Designing a nanobody against a bacterial nucleotidyltransferase domain-containing protein

The nanobody covers a patch of strands and flanking helices on its target, a bacterial nucleotidyltransferase domain-containing protein. Valines, alanines and a phenylalanine offer nonpolar surface there, interspersed with charged side chains and accessible backbone groups. All structures and outcomes here are computed predictions, and none has been measured in an experiment.

Target sequence: MASQFGLDASVIHRIRETLAGFPEIRRAVLYGSRAKGDFRPGSDIDLTLDTEGDTSLGFLYRVMEAIEELDLIYSFDISLFAHIENENLIEHIERVGVAFYHAETFAAEQAEKGRRLIYSEQSYQSEA

Starting nanobody: EVQLVESGGGLVQAGGSLRLSCVASGITIGNKWMAWYRQPPGNERDWVATILSRGTLYADSVKGRFTVSRDNAKNTLYLQMNSLEPEDTATYYCWDARNRIWGQGTLVTVSS

Co-folded model of the target and the binder:
């Protein structure tokens, strides 16, 4: 299985699926060692989010809680990009950040998958 | 104060091309996380493309036809739109992720 960022495709998909459960999250950018390619097996998954609407600390905690429910072995560092005050961190993200999740791209992929499933079910029912 | 100003919109026939510009002031656009959106008449704003220093992503509906680029000497983000279709008719906005700021938009009308 091809890995990206030192993560299995299934791990990546589960994280993206969890983020997709929050409509306020429009994009997530991966940074840090996994984005640079100098990660170790135990390296954090560093994500910063671009969001719409009112995003409180409570919102961020709910996102982190949903990620914890995945019961993955990785540690996550999750932030809201617009709220980061550390200029060195902002510059790092801008320099090395890679797209991890886009709501619109993920939604289109899931819609295509759903169409295939519905077609497959209709074929079975048709033949049964 | 950060400002984004779009220009380059207009009327074009299907199959034609346009290049949109987004001039920034108050920031240097360099390697910043930026995007293009569009709002078709009477519809919600749709994502078109995102540019990061390490890559560019496109909505499926524009992939292969639109290209995002930057000219750092002019502090300008571009959207090159080729093979335009009537469905591309919209007001186009550039957007800056850090400051969460939109431009005023530039209207593109594609006639059949």
């Amino acid at each position: 299985m091809a890995s990206q960022f030192g993560l299995d495709a299934s791990v990546i998909h589960r994280i993206r699926e969890t983020l997709a459960g929050f409509p306020e999250i429009r994009r997530a950018v991966l940074y840090g060692s996994r984005a640079k390619g100098d990660f170790r097996p135990g390296s954090d998954i560093d994500l910063t989010l671009d969001t719409e609407g009112d995003t409180s600390l409570g919102f961020l905690y709910r996102v982190m809680e949903a990620i914890e429910e995945l019961d993955l072995i990785y540690s996550f560092d999750i932030s809201l990009f617009a709220h980061i005050e550390n200029e060195n961190l902002i510059e790092h993200i801008e320099r090395v950040g890679v797209a991890f999740y886009h709501a619109e791209t993920f939604a289109a992929e899931q819609a295509e998958k759903g169409r295939r499933l519905i077609y497959s079910e209709q074929s079975y029912q048709s033949e049964a | 104060e950060v400002q984004l100003v779009e220009s380059g919109g207009g009327l074009v026939q299907a199959g034609g091309s346009l290049r949109l510009s987004c001039v920034a002031s108050g920031i240097t656009i360099g390697n910043k996380w930026m995007a293009w959106y569009r709002q078709p008449p009477g519809n919600e704003r749709d994502w078109v493309a995102t540019i990061l220093s390490r890559g560019t992503l496109y909505a499926d509906s524009v992939k292969g036809r639109f290209t995002v680029s930057r000219d750092n000497a002019k502090n300008t983000l571009y959207l090159q739109m080729n093979s335009l279709e009537p469905e591309d008719t919209a007001t186009y906005y550039c957007w800056d992720a850090r400051n969460r700021i939109w431009g005023q938009g530039t209207l593109v009308t594609v006639s059949s």

Residues are numbered sequentially along each chain, without an antibody numbering scheme. Mutations are always in the binder, whose three binding loops are CDR1, CDR2 and CDR3. Each design is made from, and compared with, the best one so far, called the reference.

1. Problem: What do A97I and R100S, both in CDR3, do to the starting nanobody? Solution: Predicted affinity falls sharply, and the start remains the reference. Binder Ala97 rests against target Phe81, while binder Arg100 forms a salt bridge with target Asp50, hydrogen-bonds to the Thr51 backbone and touches Ala82. The mutant cannot be placed reliably on the target. Isoleucine may crowd the phenylalanine, or serine may be too short to replace arginine.

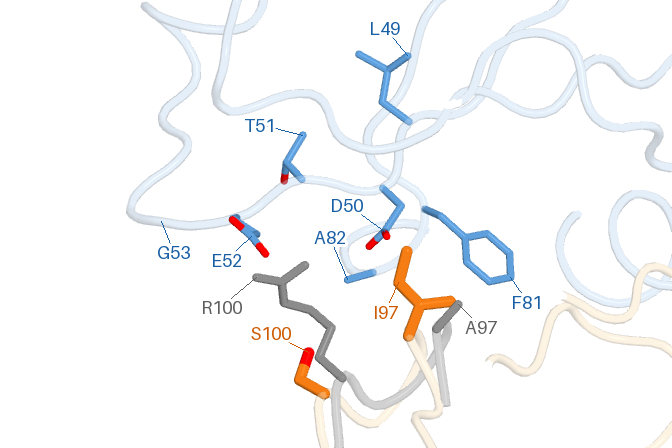
A97I and R100S overlaid on the earlier pose near target Asp50, Thr51 and Phe81, with old side chains gray, new ones orange and target residues blue. Throughout, dashed lines are the polar contacts of just the one model drawn; the text counts only contacts that most of the models share.

2. Problem: How does the CDR2 pair S53A and L57H fare? Solution: The modelled interface improves, making this the reference. Binder Ala53 trades serine's hydrogen bonds to the backbone of target Glu94 and Arg95 for packing against Arg95. Binder His57 meets target Ala99 and His102, as leucine does. Elsewhere, binder Trp47 gains contact with target Arg27, and binder Thr50 a hydrogen bond to target His102. The loop may sit better overall, though neither mutation can be credited alone.

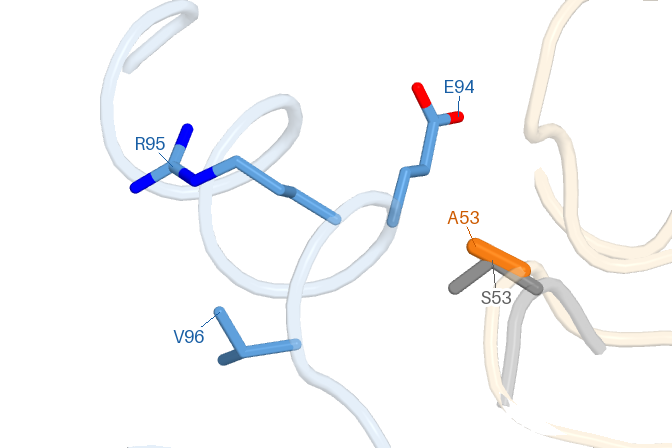
S53A beside target Glu94, Arg95 and Val96.

3. Problem: What follows from A53G in CDR2 with A97G in CDR3? Solution: The predicted loss is large, so both alanines stay. In the reference, binder Ala53 touches target Arg95 and binder Ala97 touches target Phe81, whereas the mutant has no dependable pose. Glycine removes a methyl group and frees the backbone, which could cost either loop both packing and shape.

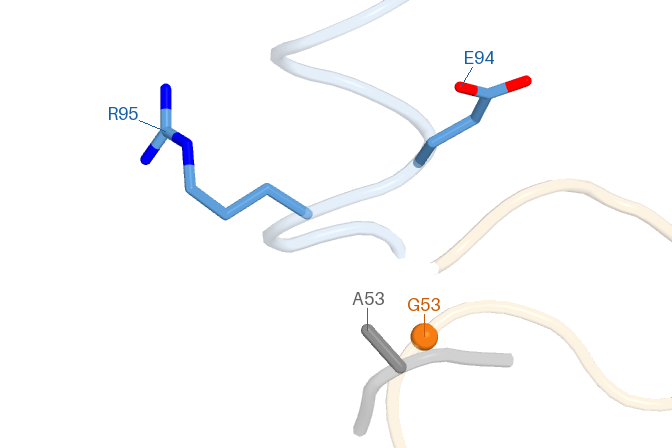
A53G beside target Glu94 and Arg95.

4. Problem: Is R54K in CDR2 with R100N in CDR3 expected to help or hurt? Solution: It is expected to hurt badly and is dropped. Binder Arg54 hydrogen-bonds to the backbone of target Ala35 and Val96 and lies against Val96 and Val98. Binder Arg100 reaches target Thr51 and Ala82. Both mutations remove a guanidinium group, a versatile hydrogen-bond donor, but the mutant's placement is uncertain and the blame cannot be divided.

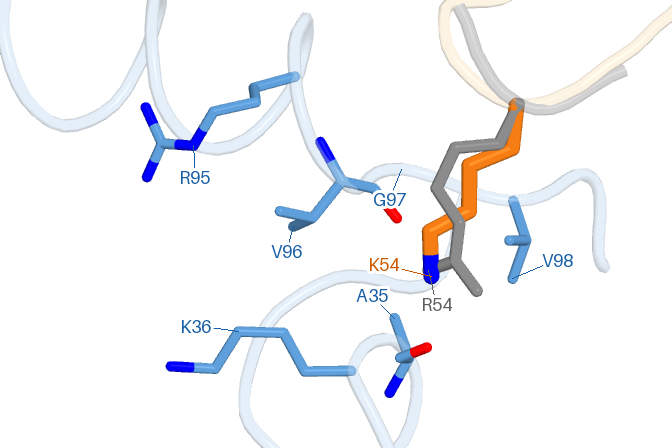
R54K overlaid on the earlier pose near target Ala35, Val96 and Val98.

5. Problem: What happens when CDR2 takes A53S and R54Q? Solution: Predicted affinity is essentially unchanged, and the reference stands. Binder Ser53 recovers its hydrogen bonds to the backbone of target Glu94 and Arg95. Binder Gln54 bonds to the backbone of target Arg95 instead of Ala35 and Val96, and lies along Val96, Gly97 and Val98. A neutral polar side chain can apparently serve at position 54, at least beside serine.

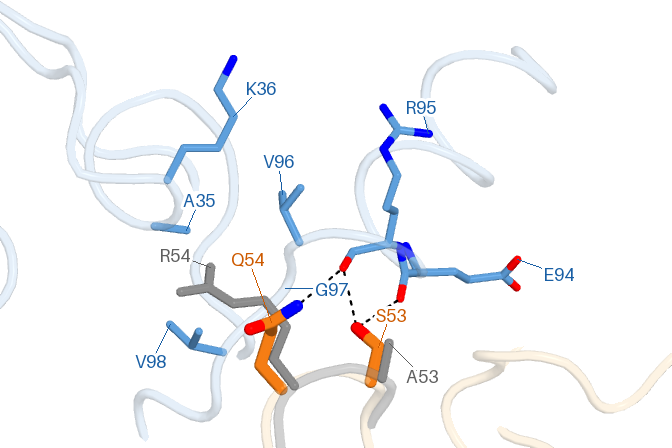
A53S and R54Q along the target stretch from Glu94 to Val98.

6. Problem: How does T50I alone, in CDR2, affect the interface? Solution: The modelled interface deteriorates severely, and threonine is kept. Binder Thr50 hydrogen-bonds to target His102, while the isoleucine version finds no convincing position. Isoleucine is similarly branched but larger and without a hydroxyl, so the lost bond, the added bulk or both are likely causes.

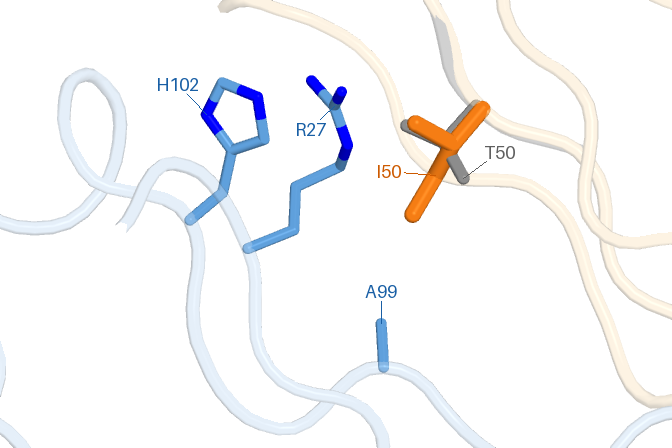
T50I near target Arg27, Ala99 and His102.

7. Problem: What does the CDR3 mutation R100N do by itself? Solution: Predicted affinity decreases steeply, leaving the reference in place. Binder Arg100 hydrogen-bonds to the backbone of target Thr51 and touches Ala82. Asparagine, which yields no trustworthy pose, probably lacks the reach, and it brings no positive charge to this acidic region. This mutation alone could account for the outcome of design 4.

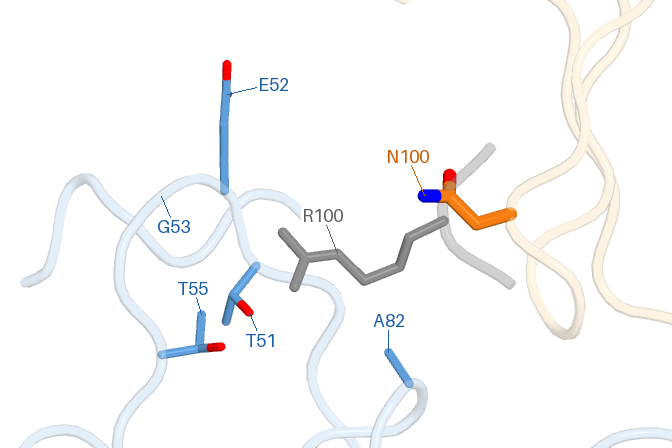
R100N near target Thr51, Glu52 and Ala82.

8. Problem: What is the effect of W33S in CDR1? Solution: A large predicted loss results, and tryptophan stays. Binder Trp33 spreads across target Arg27, Val29, Asp50 and Phe81, but with serine the complex is poorly defined. A small hydroxyl side chain presumably leaves empty the space that the broad indole ring fills between these residues.

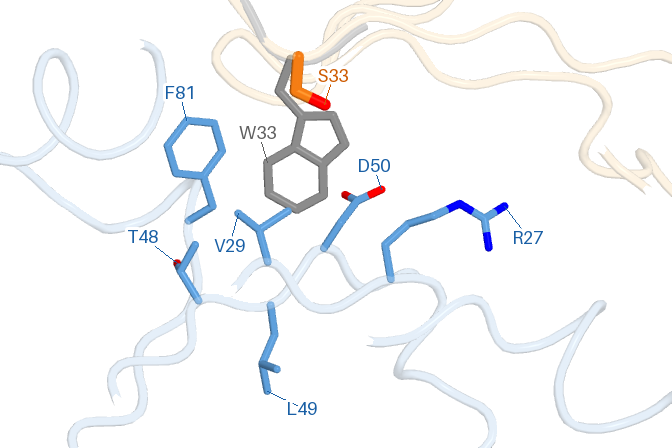
W33S overlaid on the earlier pose among target Arg27, Val29, Asp50 and Phe81.

9. Problem: How do the CDR2 neighbours L52M and A53D perform? Solution: Predicted affinity falls far below that of the reference, and neither is kept. Binder Leu52 nestles among target Val29, Val98 and Ala99, and binder Ala53 touches target Arg95. The mutant's contacts are uncertain. Flexible methionine may fit the nonpolar patch less well, or aspartate may be repelled by nearby target Glu94.

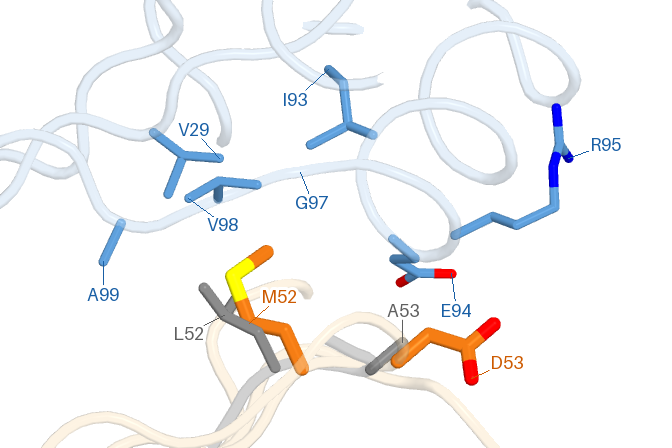
L52M and A53D near target Val29, Glu94, Arg95 and Val98.

10. Problem: What comes of N31T with W33G in CDR1? Solution: The pair is expected to hurt greatly and is discarded. Binder Asn31 only grazes target Glu94, whereas glycine at position 33 removes the whole ring that covers target Arg27, Val29, Asp50 and Phe81. No reliable arrangement emerges. Design 8 points to the missing tryptophan, though N31T is not tested separately.

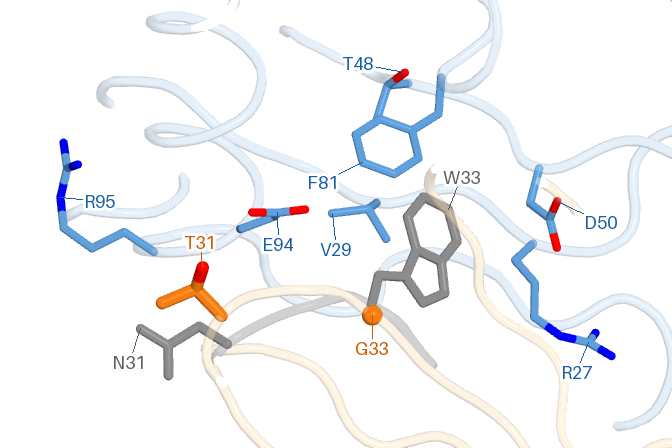
N31T and W33G overlaid on the earlier pose near target Arg27, Phe81 and Glu94.

11. Problem: Where do R54D in CDR2 and R100M in CDR3 lead? Solution: They bring a heavy predicted loss, so both arginines remain. Binder Arg54 bonds to the target backbone at Ala35 and Val96, and binder Arg100 at Thr51. Neither new side chain can donate such hydrogen bonds, and the binder becomes more negative against an acidic surface. Either effect might explain why the mutant has no settled pose.

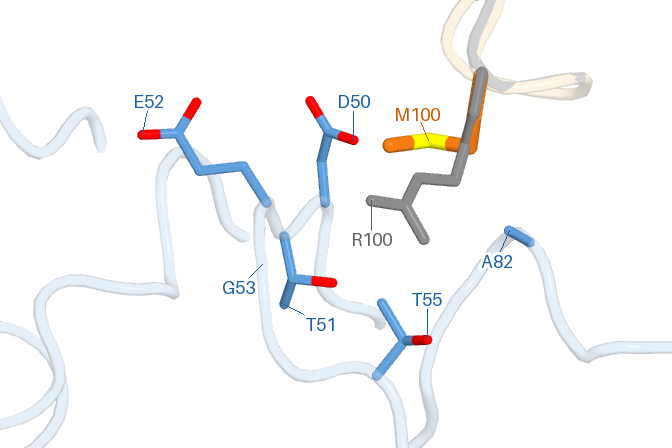
R100M overlaid on the earlier pose near target Asp50, Thr51 and Ala82.

12. Problem: What if CDR2 carries L52N and R54N? Solution: The modelled interface deteriorates drastically, and the reference holds. Binder Leu52 covers target Val29, Val98 and Ala99, a nonpolar patch that would offer an amide little in return for shedding water. Asparagine also shortens the side chain that reaches target Ala35 and Val96 from position 54. The new contacts cannot be read reliably, but the tolerance of glutamine in design 5 makes L52N the likelier cause.

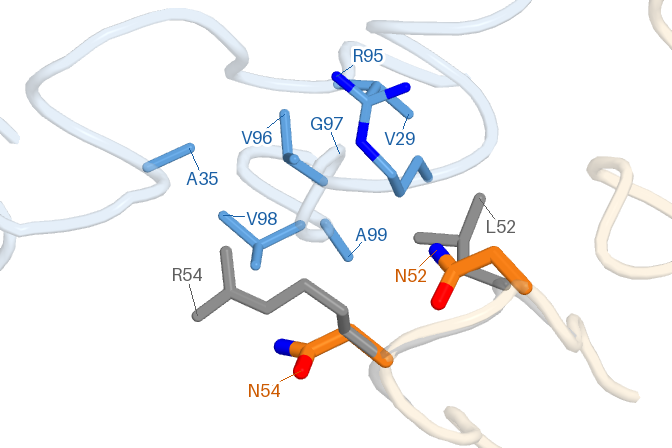
L52N and R54N overlaid on the earlier pose near target Val29, Val96, Val98 and Ala99.

13. Problem: How does the single CDR1 mutation K32Y compare with the reference? Solution: Predicted affinity decreases greatly, and it is not adopted. Binder Lys32 forms a salt bridge with target Glu94, whereas the tyrosine version cannot be positioned with confidence. A rigid, neutral ring is probably a poor substitute for a flexible, positive side chain facing this glutamate.

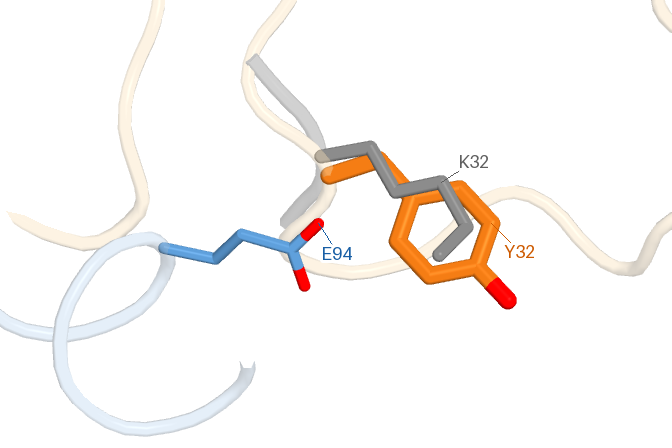
K32Y beside target Glu94.

14. Problem: What does H57V do in CDR2? Solution: Predicted affinity rises, and this design becomes the reference. Binder His57 touches target Ala99 and His102. Valine keeps only the His102 contact, while binder Thr50 now also fits against that histidine. The smaller side chain may let this part of the binder settle more closely, although the contacts explain the gain only in part.

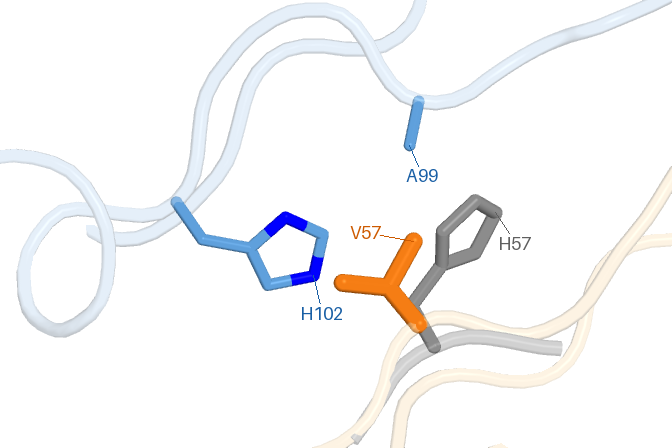
H57V beside target Ala99 and His102.

15. Problem: What results from W33K in CDR1 with R98W in CDR3? Solution: The predicted loss is severe, and both are dropped. Lysine replaces the ring of binder Trp33 with a narrow, positive chain near target Arg27. Binder Arg98 lies against target Phe81 and Ile90 and bonds to the backbone of Ala82 and Ile84, a combination tryptophan is unlikely to reproduce. With no credible pose for the mutant, either could be responsible.

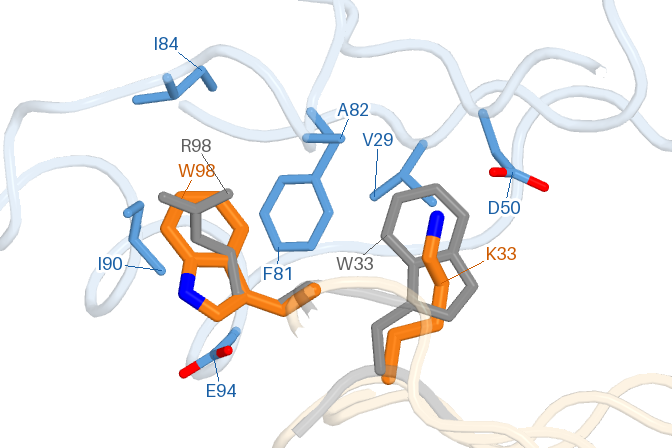
W33K and R98W overlaid on the earlier pose near target Asp50, Phe81 and Ile90.

16. Problem: How do W33Y and R98V fare at those same positions? Solution: Predicted affinity falls steeply, and the reference is retained. The nanobody sits differently, with both positions leaving their contacts around target Phe81. Binder Tyr33 now hydrogen-bonds to target His13 and Glu17 and touches Phe106 and Gln110, while binder Val98 meets target Gln110 and Ala111. These new contacts probably reflect the loss of the original fit rather than a useful alternative.

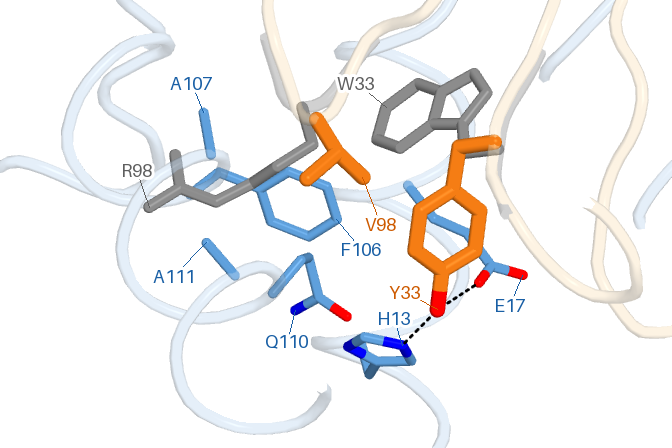
W33Y and R98V near target His13, Glu17 and Gln110, with the old binder overlaid on the new pose.

17. Problem: Is L52F in CDR2 expected to help or hurt? Solution: It is expected to hurt a great deal, so leucine stays. Binder Phe52 still touches target Val29 and Ala99 but loses leucine's contact with Val98, and binder Trp47 parts from target Arg27. The larger, flat ring may shift the binder, suggesting that this patch calls for a particular shape as well as nonpolar character.

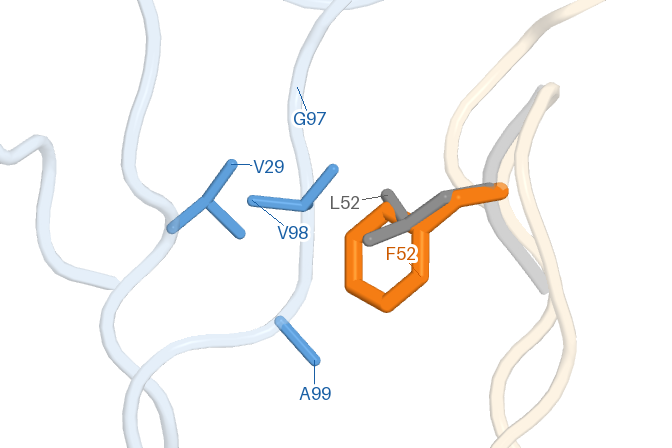
L52F among target Val29, Val98 and Ala99.

18. Problem: What happens with K32L and W33M together in CDR1? Solution: The modelled interface deteriorates sharply, and neither is carried forward. Leucine cannot form the salt bridge between binder Lys32 and target Glu94. Methionine, though nonpolar, lacks the flat face that binder Trp33 presents to target Arg27, Val29, Asp50 and Phe81. Both could matter, and the mutant's position is too uncertain to say more.

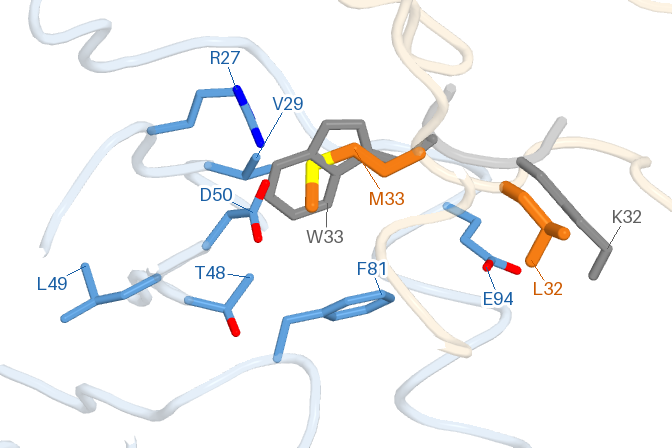
K32L and W33M near target Arg27, Asp50, Phe81 and Glu94.

19. Problem: What follows from K32R in CDR1 with R54N in CDR2? Solution: Predicted affinity increases, giving a new reference. Binder Arg32 stays against target Glu94 without lysine's salt bridge, and binder Arg98 now pairs with that glutamate. Binder Asn54 gives up arginine's bond to target Ala35 but hydrogen-bonds to the backbone of Arg95, Val96 and Gly97 while touching Val98. A short amide seems well matched to this stretch, which supports blaming L52N in design 12, though neither mutation here is isolated.

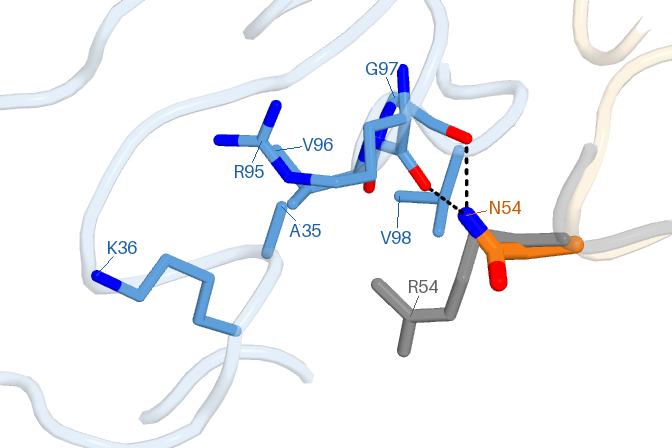
R54N beside target Arg95, Val96, Gly97 and Val98.

Design 19 is the best overall. It carries K32R, S53A, R54N and L57V relative to the start, with a large predicted gain and a confidently modelled interface.

Final nanobody: EVQLVESGGGLVQAGGSLRLSCVASGITIGNRWMAWYRQPPGNERDWVATILANGTVYADSVKGRFTVSRDNAKNTLYLQMNSLEPEDTATYYCWDARNRIWGQGTLVTVSS

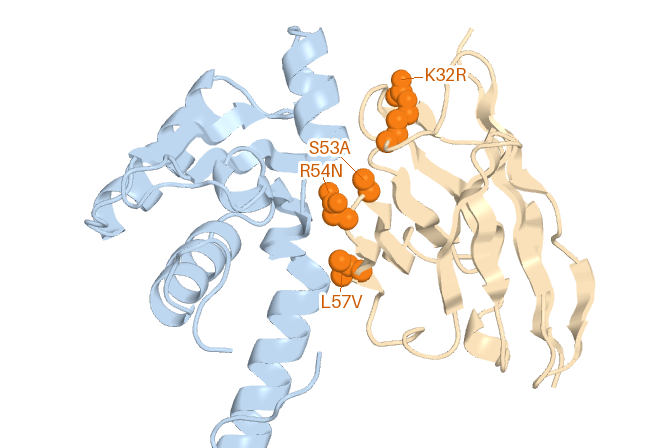
The whole final complex, with the target pale blue, the binder pale orange and side chains that differ from the start as orange spheres.

The predictions favor a binder with a broad aromatic ring, Trp33, across target Arg27, Val29, Asp50 and Phe81, and a branched aliphatic side chain, Leu52, on target Val29, Val98 and Ala99. They also favor the small, hydroxyl-bearing Thr50 beside target His102, and the long, positive Arg100 reaching target Asp50 and the Thr51 backbone. A single mutation at each of these binder positions causes a large predicted loss.

Around that core, the models favor lysine or arginine at binder position 32, facing target Glu94. Binder Arg98 ends up paired with target Glu87 and Glu94, and binder Ala97 rests on target Phe81, though both are varied only alongside other mutations. Binder Tyr37, Trp47 and Trp95 add contacts whose importance is untested. The most room for change lies in CDR2, with alanine or serine at 53, a hydrogen-bond donor such as asparagine at 54, and a compact valine at 57.

The predictions argue against shrinking Trp33, enlarging Thr50 or Leu52, and putting neutral residues at binder positions 32 or 100. On the weaker evidence of paired mutations, they also disfavor acidic residues at 53 and 54, a polar residue at 52, glycine at 53 and 97, and the replacement of Arg98.